The binder covers a patch of a bacterial peptidyl-prolyl cis-trans isomerase where several strands, their neighbouring loops and a little helix come together. Aromatic rings and methionines share this surface with charged and polar side chains. All structures and outcomes here are computed predictions, and no binding has been measured.

Target sequence: MVRITMENGKTIDLELDAQAAPITVENFLKLVNEGFYNGLTFHRIIPGFMIQGGCPEGTGMGGPGWHIKGEFARNGWKNPIKHERGVISMARAMDPNSAGSQFFIMHEDAPHLDGGYAAFGRVVSGMDVVDEIANTPTGFQDRPVTPVVMKTVEVIEG

Starting minibinder, 75 residues: QKLNLTPEQRKLNEKGLKEFRKHYKEAFREEGFSKKEAEKFVKELVEKARKKGYPFSAPFDALDHIFNKIVKKYQ

In silico complex, binder last:
């Protein structure tokens, strides 16, 4: 299980599904264990849709220096996870094999994403924290007015 | 408000716009819209994305959200 601790001390706990998305989960855990996400932000926030983070530059253009295979139906991979409220999934560019480090957590159901993005887990605690983040004031590019910082992202015994 | 893109990011954004237009023209056609309608709706999608300040090289989840809203508007 993975815990995101926000700068204000509030937490989001994630359960990951290595059966649905083994490459994605392995990549995410590698980045977590390396401390890659520590101090990064949720840089794009769209209430009623999702909160997105994990860009090392905070711009939405960065990643870890590599890409992984897109584990979703439109890319030939059977992934049964629906993009329901609380699901975590990988952000990507148009190339289905372009996910790196950026991820999003669903604020509300978005079934139009199903089969097109590699969902790989779900929030099991702290959905109220996701809701609080989703309602933060935003400006241009749906960027939060005040940075929303993930102080730590770490594997915990769950 | 102007995007503060590096030259490398600007090149990536311009490549993304070309691929974005091609991708969403096909996506609108798959939703049952005519070629003429798909061209119109891609222009609307580009305009909405620019108003938001989104780069076209990423993020596709947010662009797919705008796409879905346009589909629902015209179906």
């Amino acid at each position: 299980m993975v815990r995101i601790t926000m700068e204000n001390g509030k937490t989001i706990d994630l359960e990951l599904d290595a059966q649905a998305a083994p490459i994605t989960v392995e990549n995410f855990l590698k980045l977590v264990n390396e401390g890659f996400y520590n101090g990064l932000t949720f840089h794009r926030i769209i209430p009623g849709f999702m909160i997105q983070g994990g860009c090392p530059e905070g711009t939405g253009m960065g990643g870890p220096g590599w890409h992984i295979k897109g584990e979703f139906a439109r890319n030939g991979w059977k992934n049964p996870i629906k993009h329901e409220r609380g699901v975590i999934s990988m952000a990507r560019a148009m190339d289905p094999n372009s996910a790196g480090s950026q991820f999003f957590i669903m604020h509300e159901d978005a079934p139009h994403l199903d089969g097109g993005y590699a969902a790989f887990g779900r929030v099991v605690s702290g959905m109220d924290v996701v809701d609080e983040i989703a309602n933060t004031p935003t400006g241009f590019q749906d960027r939060p007015v005040t940075p929303v910082v993930m102080k730590t992202v770490e594997v915990i015994e769950g | 408000q102007k995007l503060n893109l590096t030259p490398e990011q600007r090149k990536l954004n311009e490549k993304g716009l070309k691929e974005f237009r091609k991708h969403y023209k096909e996506a609108f056609r798959e939703e049952g819209f005519s070629k003429k309608e798909a061209e119109k709706f891609v222009k609307e999608l580009v305009e909405k994305a620019r108003k938001k300040g989104y780069p076209f090289s990423a993020p596709f989840d947010a662009l797919d959200h705008i796409f879905n809203k346009i589909v629902k508007k015209y179906q």

Each mutant is compared with the parent sequence, meaning the best design so far, and every change is made in the binder.

Problem: Binder lysine 52, in the second helix, forms a salt bridge with target Asp142 and a backbone hydrogen bond with target Gln141. What happens on changing lysine 52 to aspartate?

Solution: Computed binding goes down, and the mutant has no reliable placement on the target. The change probably turns attraction to Asp142 into repulsion between two acids. Lys52 stays.

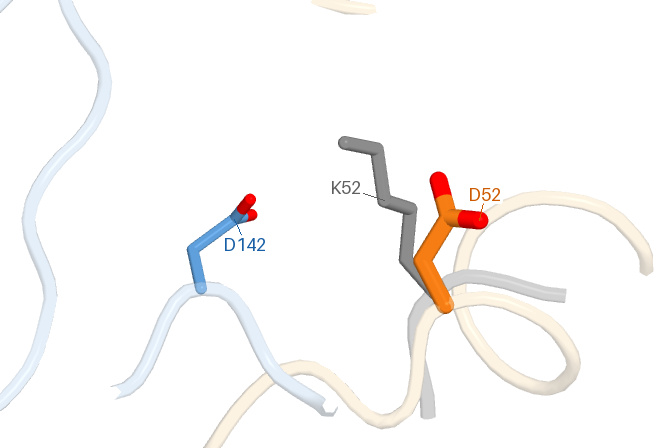
Lysine 52 (gray) to aspartate (orange), laid onto the parent's pose, with target Asp142 in blue. In every panel, a dashed line is a polar contact in that particular model; the text counts only contacts that most of the models share.

Problem: In the binder's third helix, Asn68 rests against target His112 and hydrogen bonds to it. How does asparagine 68 to glutamate fare?

Solution: The modelled interaction gets weaker, leaving the new contacts uncertain. Glutamate is longer and cannot donate a side-chain hydrogen bond, so it may fit the histidine less well than the neutral amide. Asn68 is retained.

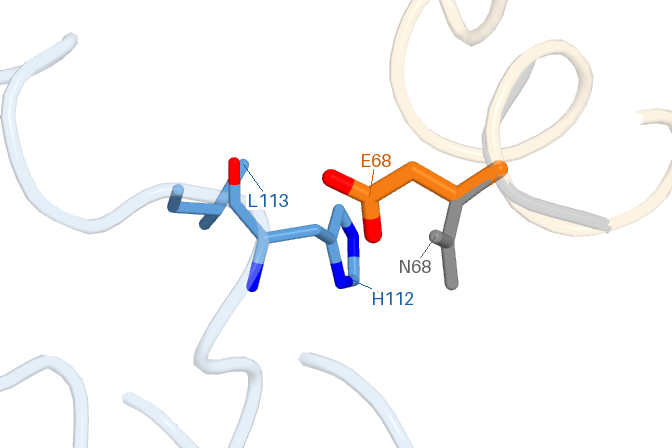
Asparagine 68 to glutamate, overlaid on the parent's pose near target His112 and Leu113.

Problem: Leu3, near the binder's amino terminus, leans on target Gln141. What follows from leucine 3 to alanine?

Solution: This change is predicted to destabilize the complex and is dropped. No dependable arrangement emerges, but a lone methyl group is plausibly too short to reach the glutamine.

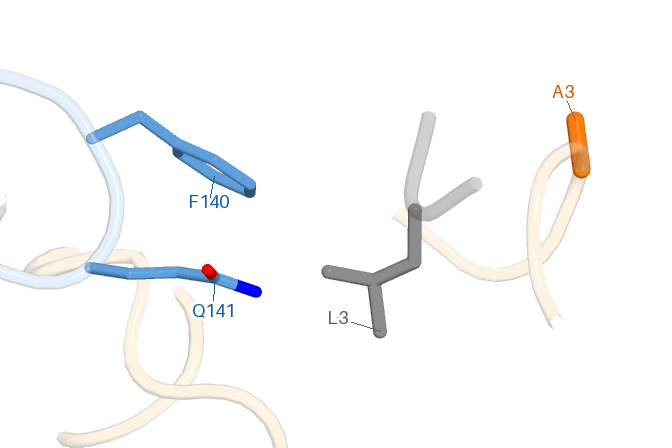
Leucine 3 to alanine, placed on the parent's pose beside target Phe140 and Gln141.

Problem: Tyr54, in the loop between the binder's second and third helices, touches target Gln141 and hydrogen bonds to target Asp142. What does tyrosine 54 to aspartate do?

Solution: It lowers computed binding, and the binder's position becomes doubtful. The likely costs are the missing ring, the missing hydrogen bond donor and a negative charge near Asp142. The parent sequence stands.

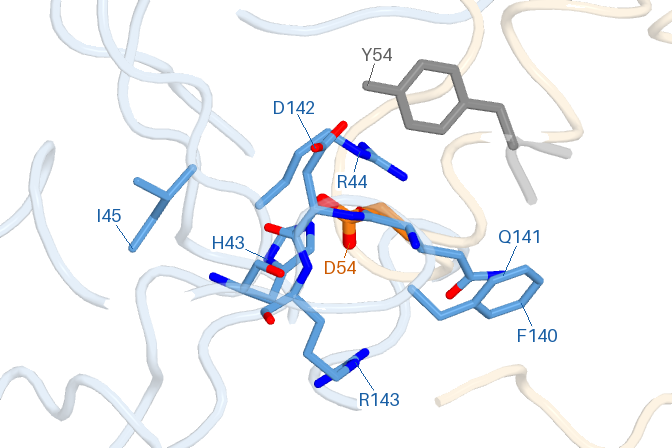
Tyrosine 54 to aspartate, superimposed on the parent's pose among target residues including Arg44, Gln141 and Asp142.

Problem: The binder's adjacent Gly53 hydrogen bonds through its backbone to target Gln141. What is the effect of glycine 53 to tyrosine?

Solution: The modelled interaction weakens, with no trustworthy geometry to inspect. Glycine allows backbone angles that other residues resist, so a bulky replacement may distort the loop or crowd the target. Gly53 remains.

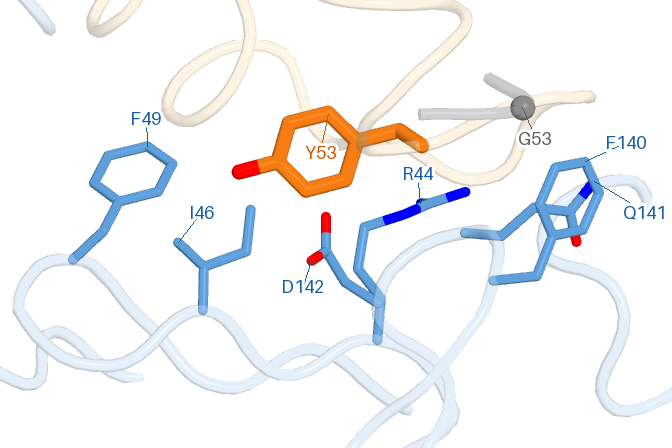
Glycine 53 to tyrosine, laid onto the parent's pose, with nearby target residues including Arg44, Gln141 and Asp142.

Problem: Return to binder Tyr54 and its contacts with target Gln141 and Asp142. How does tyrosine 54 to glutamate, an acid with more reach than aspartate, compare with the parent sequence?

Solution: Computed binding falls, and the contacts cannot be assigned with confidence. Extra length presumably does little for a side chain that still lacks a ring and shares the charge of Asp142. The change is discarded.

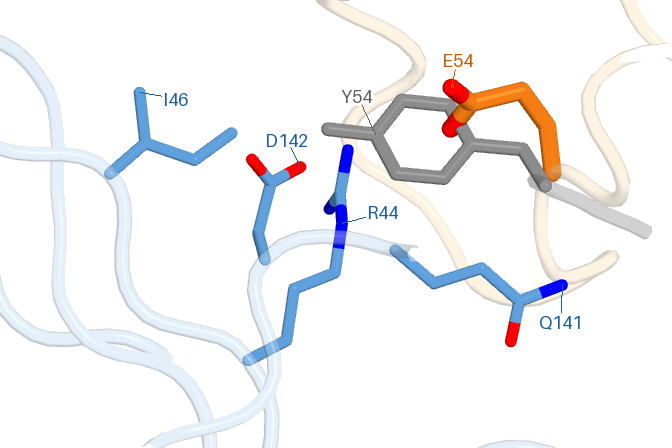
Tyrosine 54 to glutamate, with target Arg44, Ile46, Gln141 and Asp142.

Problem: Binder loop residue Phe60 lies against target Ala93 and Met94, while its backbone hydrogen bonds to target Arg92 and Tyr117. What comes of phenylalanine 60 to leucine?

Solution: Computed binding is about level, so the parent sequence is kept. Leucine makes all the same contacts, suggesting that a nonpolar side chain can serve here without being aromatic.

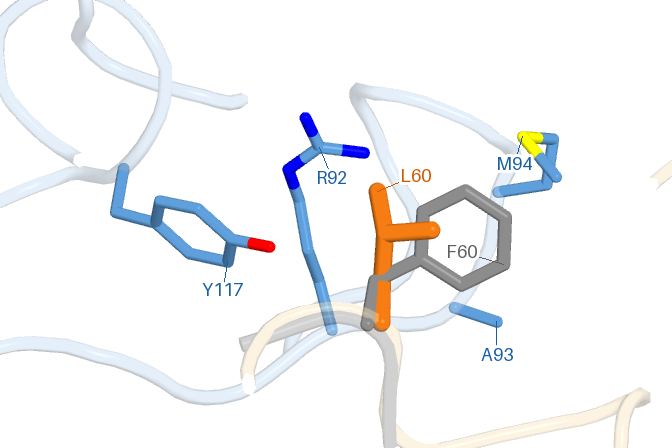
Phenylalanine 60 to leucine, beside target Arg92, Ala93, Met94 and Tyr117.

Problem: Binder Tyr54 offers both packing against target Gln141 and a hydrogen bond to target Asp142. What if only its hydroxyl is removed, by changing tyrosine 54 to phenylalanine?

Solution: The complex is predicted to be less stable, and its arrangement is unresolved. Since the ring survives, the result points to a role for the hydroxyl, probably as a donor to Asp142. Tyrosine stays.

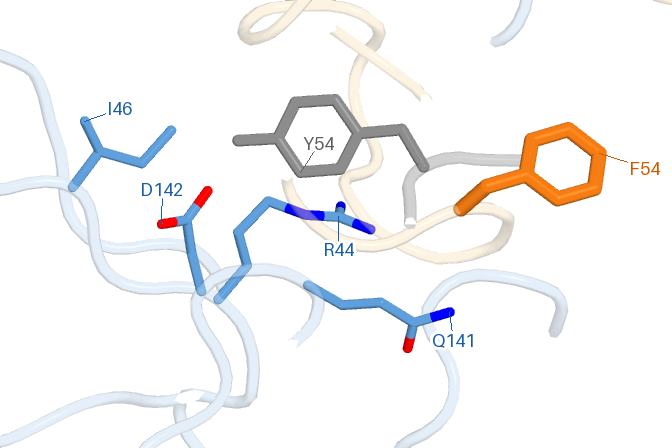
Tyrosine 54 to phenylalanine, overlaid on the parent's pose with target Arg44, Ile46, Gln141 and Asp142.

Problem: An amide can also donate hydrogen bonds. At the same binder position, facing target Gln141 and Asp142, how does tyrosine 54 to asparagine perform?

Solution: The modelled interaction gets weaker, without a clear binding mode. Asparagine may be too short to put its donor where the tyrosine hydroxyl sits, and it offers less packing surface. The mutant is set aside.

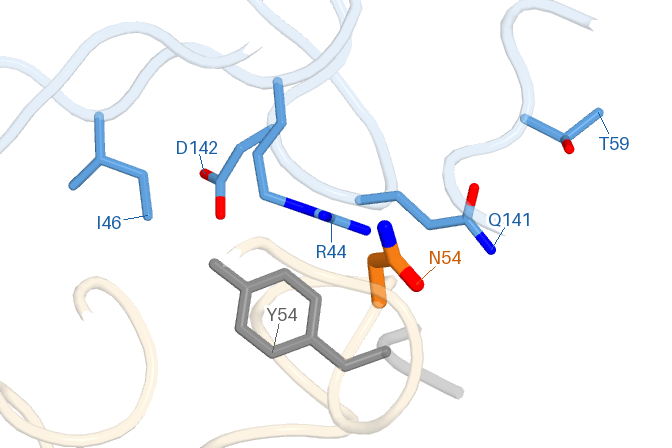
Tyrosine 54 to asparagine, placed on the parent's pose near target residues including Arg44, Gln141 and Asp142.

Problem: Asp64, in the binder's third helix, touches target Tyr117 and hydrogen bonds to it. What results from aspartate 64 to glutamine?

Solution: Computed binding drops, and where the mutant sits is uncertain. A short, charged acceptor may suit the tyrosine hydroxyl better than a longer, neutral one. Asp64 is kept.

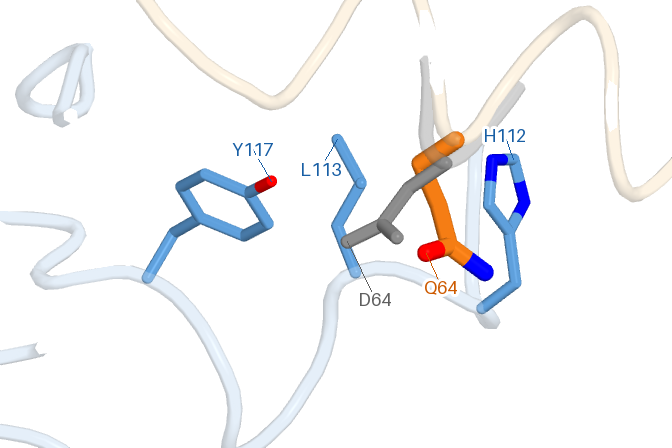
Aspartate 64 to glutamine, with target His112, Leu113 and Tyr117.

Problem: Binder Phe60 still meets target Ala93 and Met94, with backbone bonds to target Arg92 and Tyr117. What happens with phenylalanine 60 to isoleucine?

Solution: Computed binding goes up sharply, and this mutant becomes the parent sequence. Ile60 keeps the Arg92 bond and both packing partners but loses the Tyr117 bond. Elsewhere, binder Phe20 now meets target Met94 and binder Ala62 meets target Arg44, while binder Leu3 leaves target Gln141. Because leucine, its isomer, gives no such gain, shape is the likely cause: branching next to the backbone may settle the loop and adjust how the binder sits.

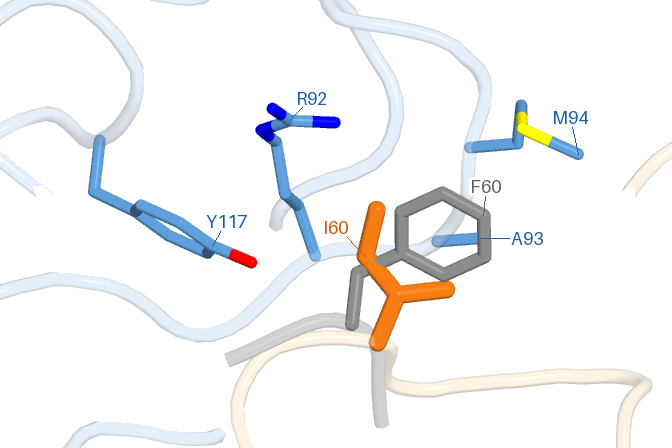
Phenylalanine 60 to isoleucine, beside target Arg92, Ala93, Met94 and Tyr117.

Problem: In this parent, Asp61 at the start of the binder's third helix forms a salt bridge with target Arg44. It also touches target Phe104 and Tyr117, with a backbone hydrogen bond to the latter. What does aspartate 61 to isoleucine do?

Solution: It is predicted to stabilize the complex and is carried forward. Both polar interactions disappear, but Ile61 nestles among target Phe49, Met50, Phe104, Leu113 and Tyr117. Filling this hydrophobic pocket apparently outweighs the salt bridge, perhaps partly because burying an acid means stripping away its water.

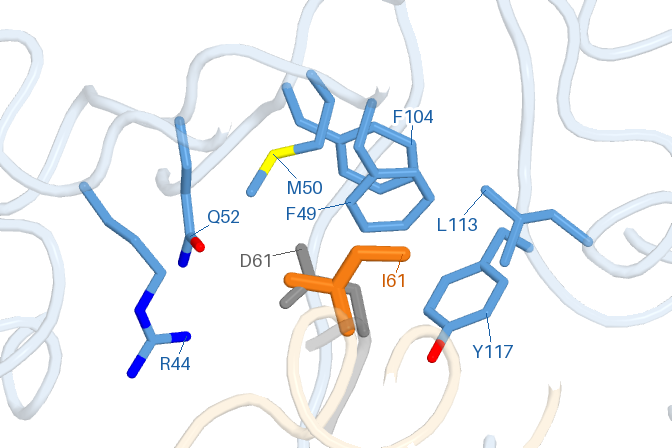
Aspartate 61 to isoleucine, among target residues including Arg44, Phe49, Met50, Phe104, Leu113 and Tyr117.

Problem: With binder Ile61 seated in that pocket, what is the effect of isoleucine 61 to serine?

Solution: The modelled interaction gets much weaker, so Ile61 stays. Serine touches target Phe104 and Tyr117 and regains the backbone bond to Tyr117, but no longer reaches Phe49, Met50 or Leu113. A small polar group probably leaves the pocket underfilled.

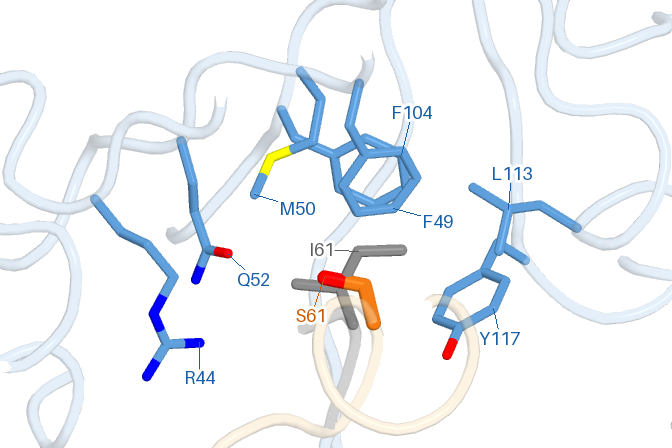
Isoleucine 61 to serine, with surrounding target residues including Phe49, Met50, Phe104, Leu113 and Tyr117.

Problem: Binder Tyr54 now lies against target Arg44, Gln141 and Asp142, still hydrogen bonding to the last. How does tyrosine 54 to lysine fare?

Solution: Computed binding goes down. Lysine forms a salt bridge with Asp142, but brings its positive charge close to Arg44 and gives up the ring's packing. Binder Pro59 also loses contact with target Ala91. Repulsion and lost packing seem to cost more than the ion pair returns, and Tyr54 is retained.

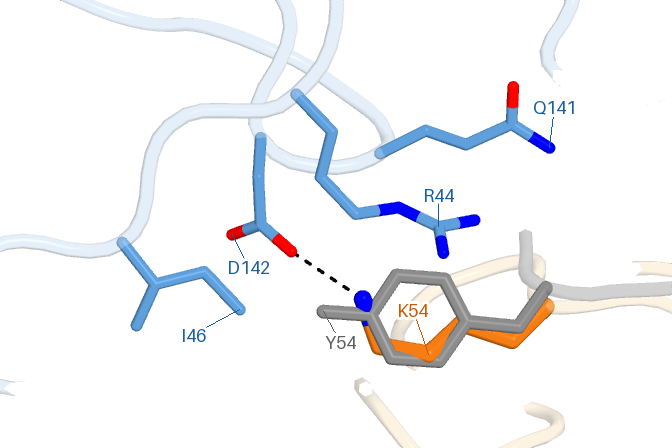
Tyrosine 54 to lysine, with target Arg44, Ile46, Gln141 and Asp142.

Problem: Ala58, in the binder's loop, touches target Met61. What follows from alanine 58 to glutamate?

Solution: The modelled interaction is essentially unchanged, and the change is not adopted. Glutamate adds a salt bridge with target Arg44 and lies against target Gly60 and Met61. The cost of desolvating and ordering a flexible acid may cancel what those contacts provide.

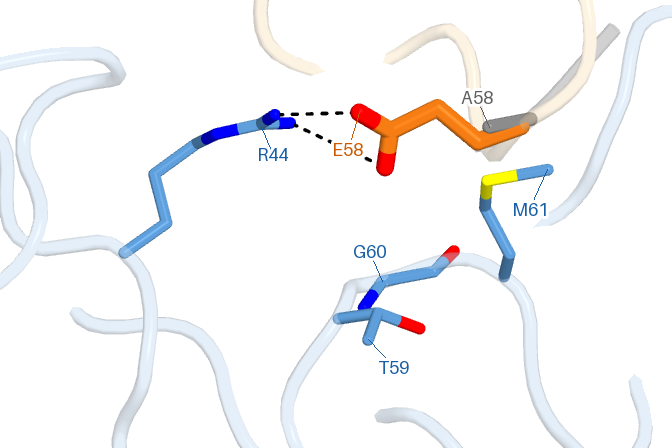
Alanine 58 to glutamate, near target Arg44, Thr59, Gly60 and Met61.

Problem: His65, in the binder's third helix, rests on target Phe49. What comes of histidine 65 to arginine?

Solution: The change is predicted to destabilize the complex, so His65 remains. Arginine also touches Phe49, and the contacts alone do not explain the difference.

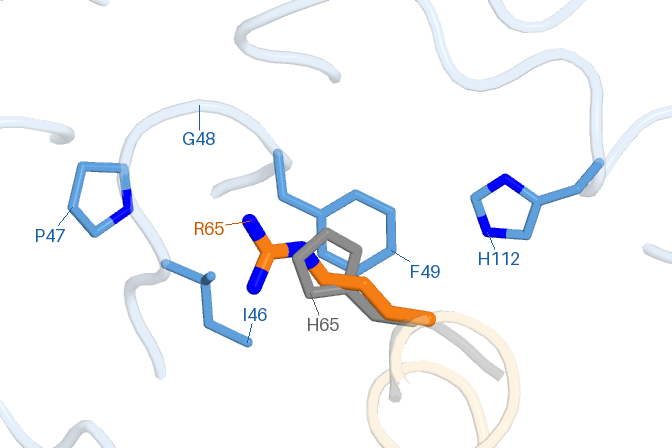
Histidine 65 to arginine, beside target residues including Ile46, Phe49 and His112.

Problem: Binder Ile61 contacts target Phe49, Met50, Phe104, Leu113 and Tyr117. What happens when a ring is introduced, with isoleucine 61 to histidine?

Solution: Computed binding declines, and isoleucine is kept. Histidine loses Leu113 but holds the other partners, adds target Gln52 and Ala91, and hydrogen bonds to Gln52 and, through its backbone, Tyr117. Binder His65 gains a hydrogen bond to target His112, while binder Ala62 leaves target Arg44. Despite the added bonds, a polar ring appears to suit this greasy pocket less well than a hydrocarbon.

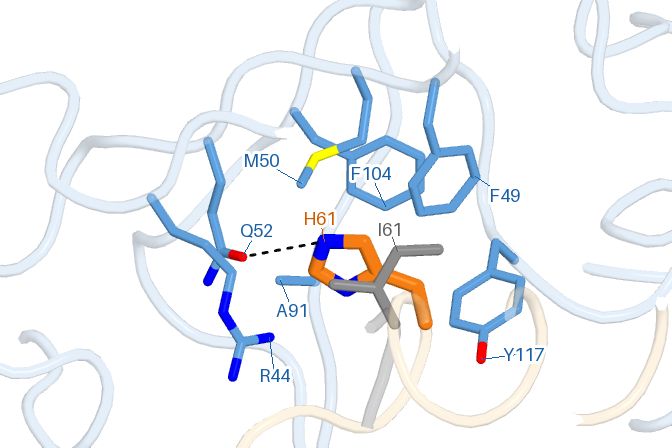
Isoleucine 61 to histidine, among target residues including Phe49, Met50, Gln52, Ala91, Phe104 and Tyr117.

Problem: Lys51, in the binder's second helix, only grazes target Phe140. What does lysine 51 to methionine do?

Solution: Computed binding holds roughly steady, and the parent sequence stands. Methionine makes the same glancing contact, so this position is probably too peripheral for the swap to matter.

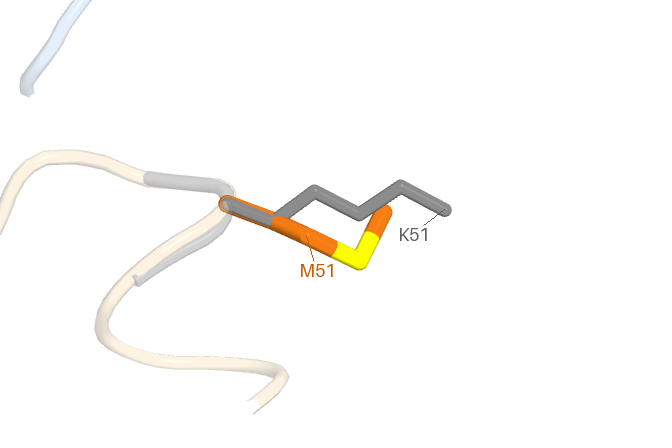
Lysine 51 to methionine, with no target residue near enough to draw.

Problem: Binder loop residue Pro55 sits against target Met61. What is the outcome of proline 55 to leucine?

Solution: The modelled interaction gets stronger, and the change is kept. Leu55 has the same partner, while binder Phe20 loses its contact with target Met94. The contacts give no clear explanation, though leucine may fit the methionine more closely or free the backbone from proline's constraint.

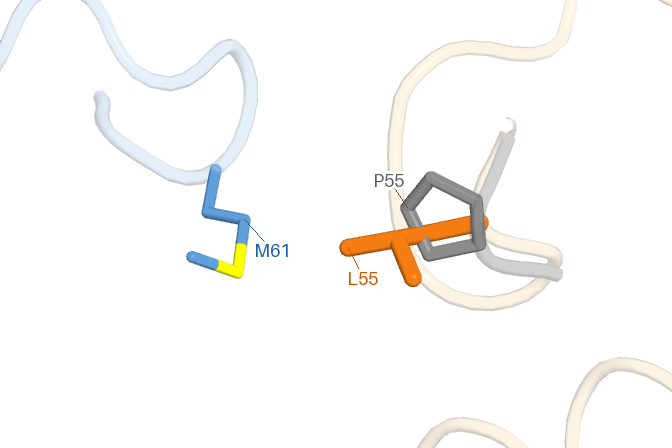
Proline 55 to leucine, against target Met61.

The best design overall combines phenylalanine 60 to isoleucine, aspartate 61 to isoleucine and proline 55 to leucine. Its computed binding is far stronger than that of the start, and its interface is predicted with confidence.

Final sequence: QKLNLTPEQRKLNEKGLKEFRKHYKEAFREEGFSKKEAEKFVKELVEKARKKGYLFSAPIIALDHIFNKIVKKYQ

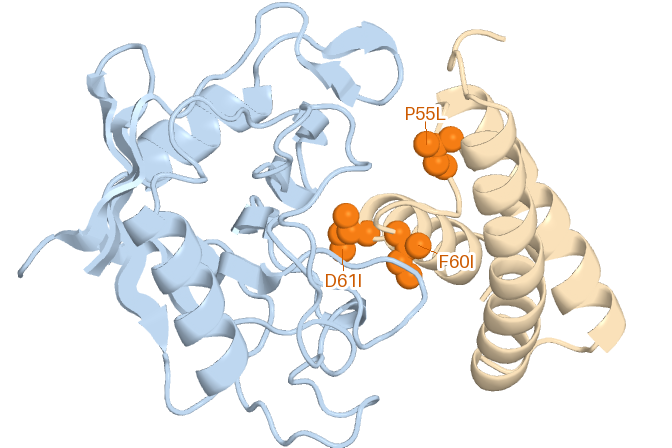
The whole final complex, with the target pale blue, the binder pale orange and the changed side chains Leu55, Ile60 and Ile61 as orange spheres.

The predictions favor a binder that grips this target mainly through the stretch from Lys52 into the third helix. Position 61 wants a substantial nonpolar side chain, such as isoleucine, for the pocket of target Phe49, Met50, Phe104, Leu113 and Tyr117. At position 60, isoleucine is preferred over leucine or phenylalanine, lying against target Ala93 and Met94 with its backbone bonded to Arg92. At position 55, leucine is preferred over proline beside target Met61.

Around these hydrophobic contacts, the predictions favor keeping binder Lys52, Gly53 and Tyr54 against target Gln141 and Asp142, where they supply a positive charge, an unhindered backbone and a ring bearing a hydroxyl. They also favor retaining binder Leu3, and pairing binder Asp64, His65 and Asn68 with target Tyr117, Phe49 and His112, respectively. The reasons are less certain here, since many of these mutants could not be placed reliably.

The choices to avoid, by these predictions, are acids facing target Asp142, lysine at binder position 54 beside target Arg44, bulk at position 53, and small or polar residues at position 61. An added salt bridge or hydrogen bond does not by itself raise computed binding, particularly when it comes at the expense of nonpolar packing.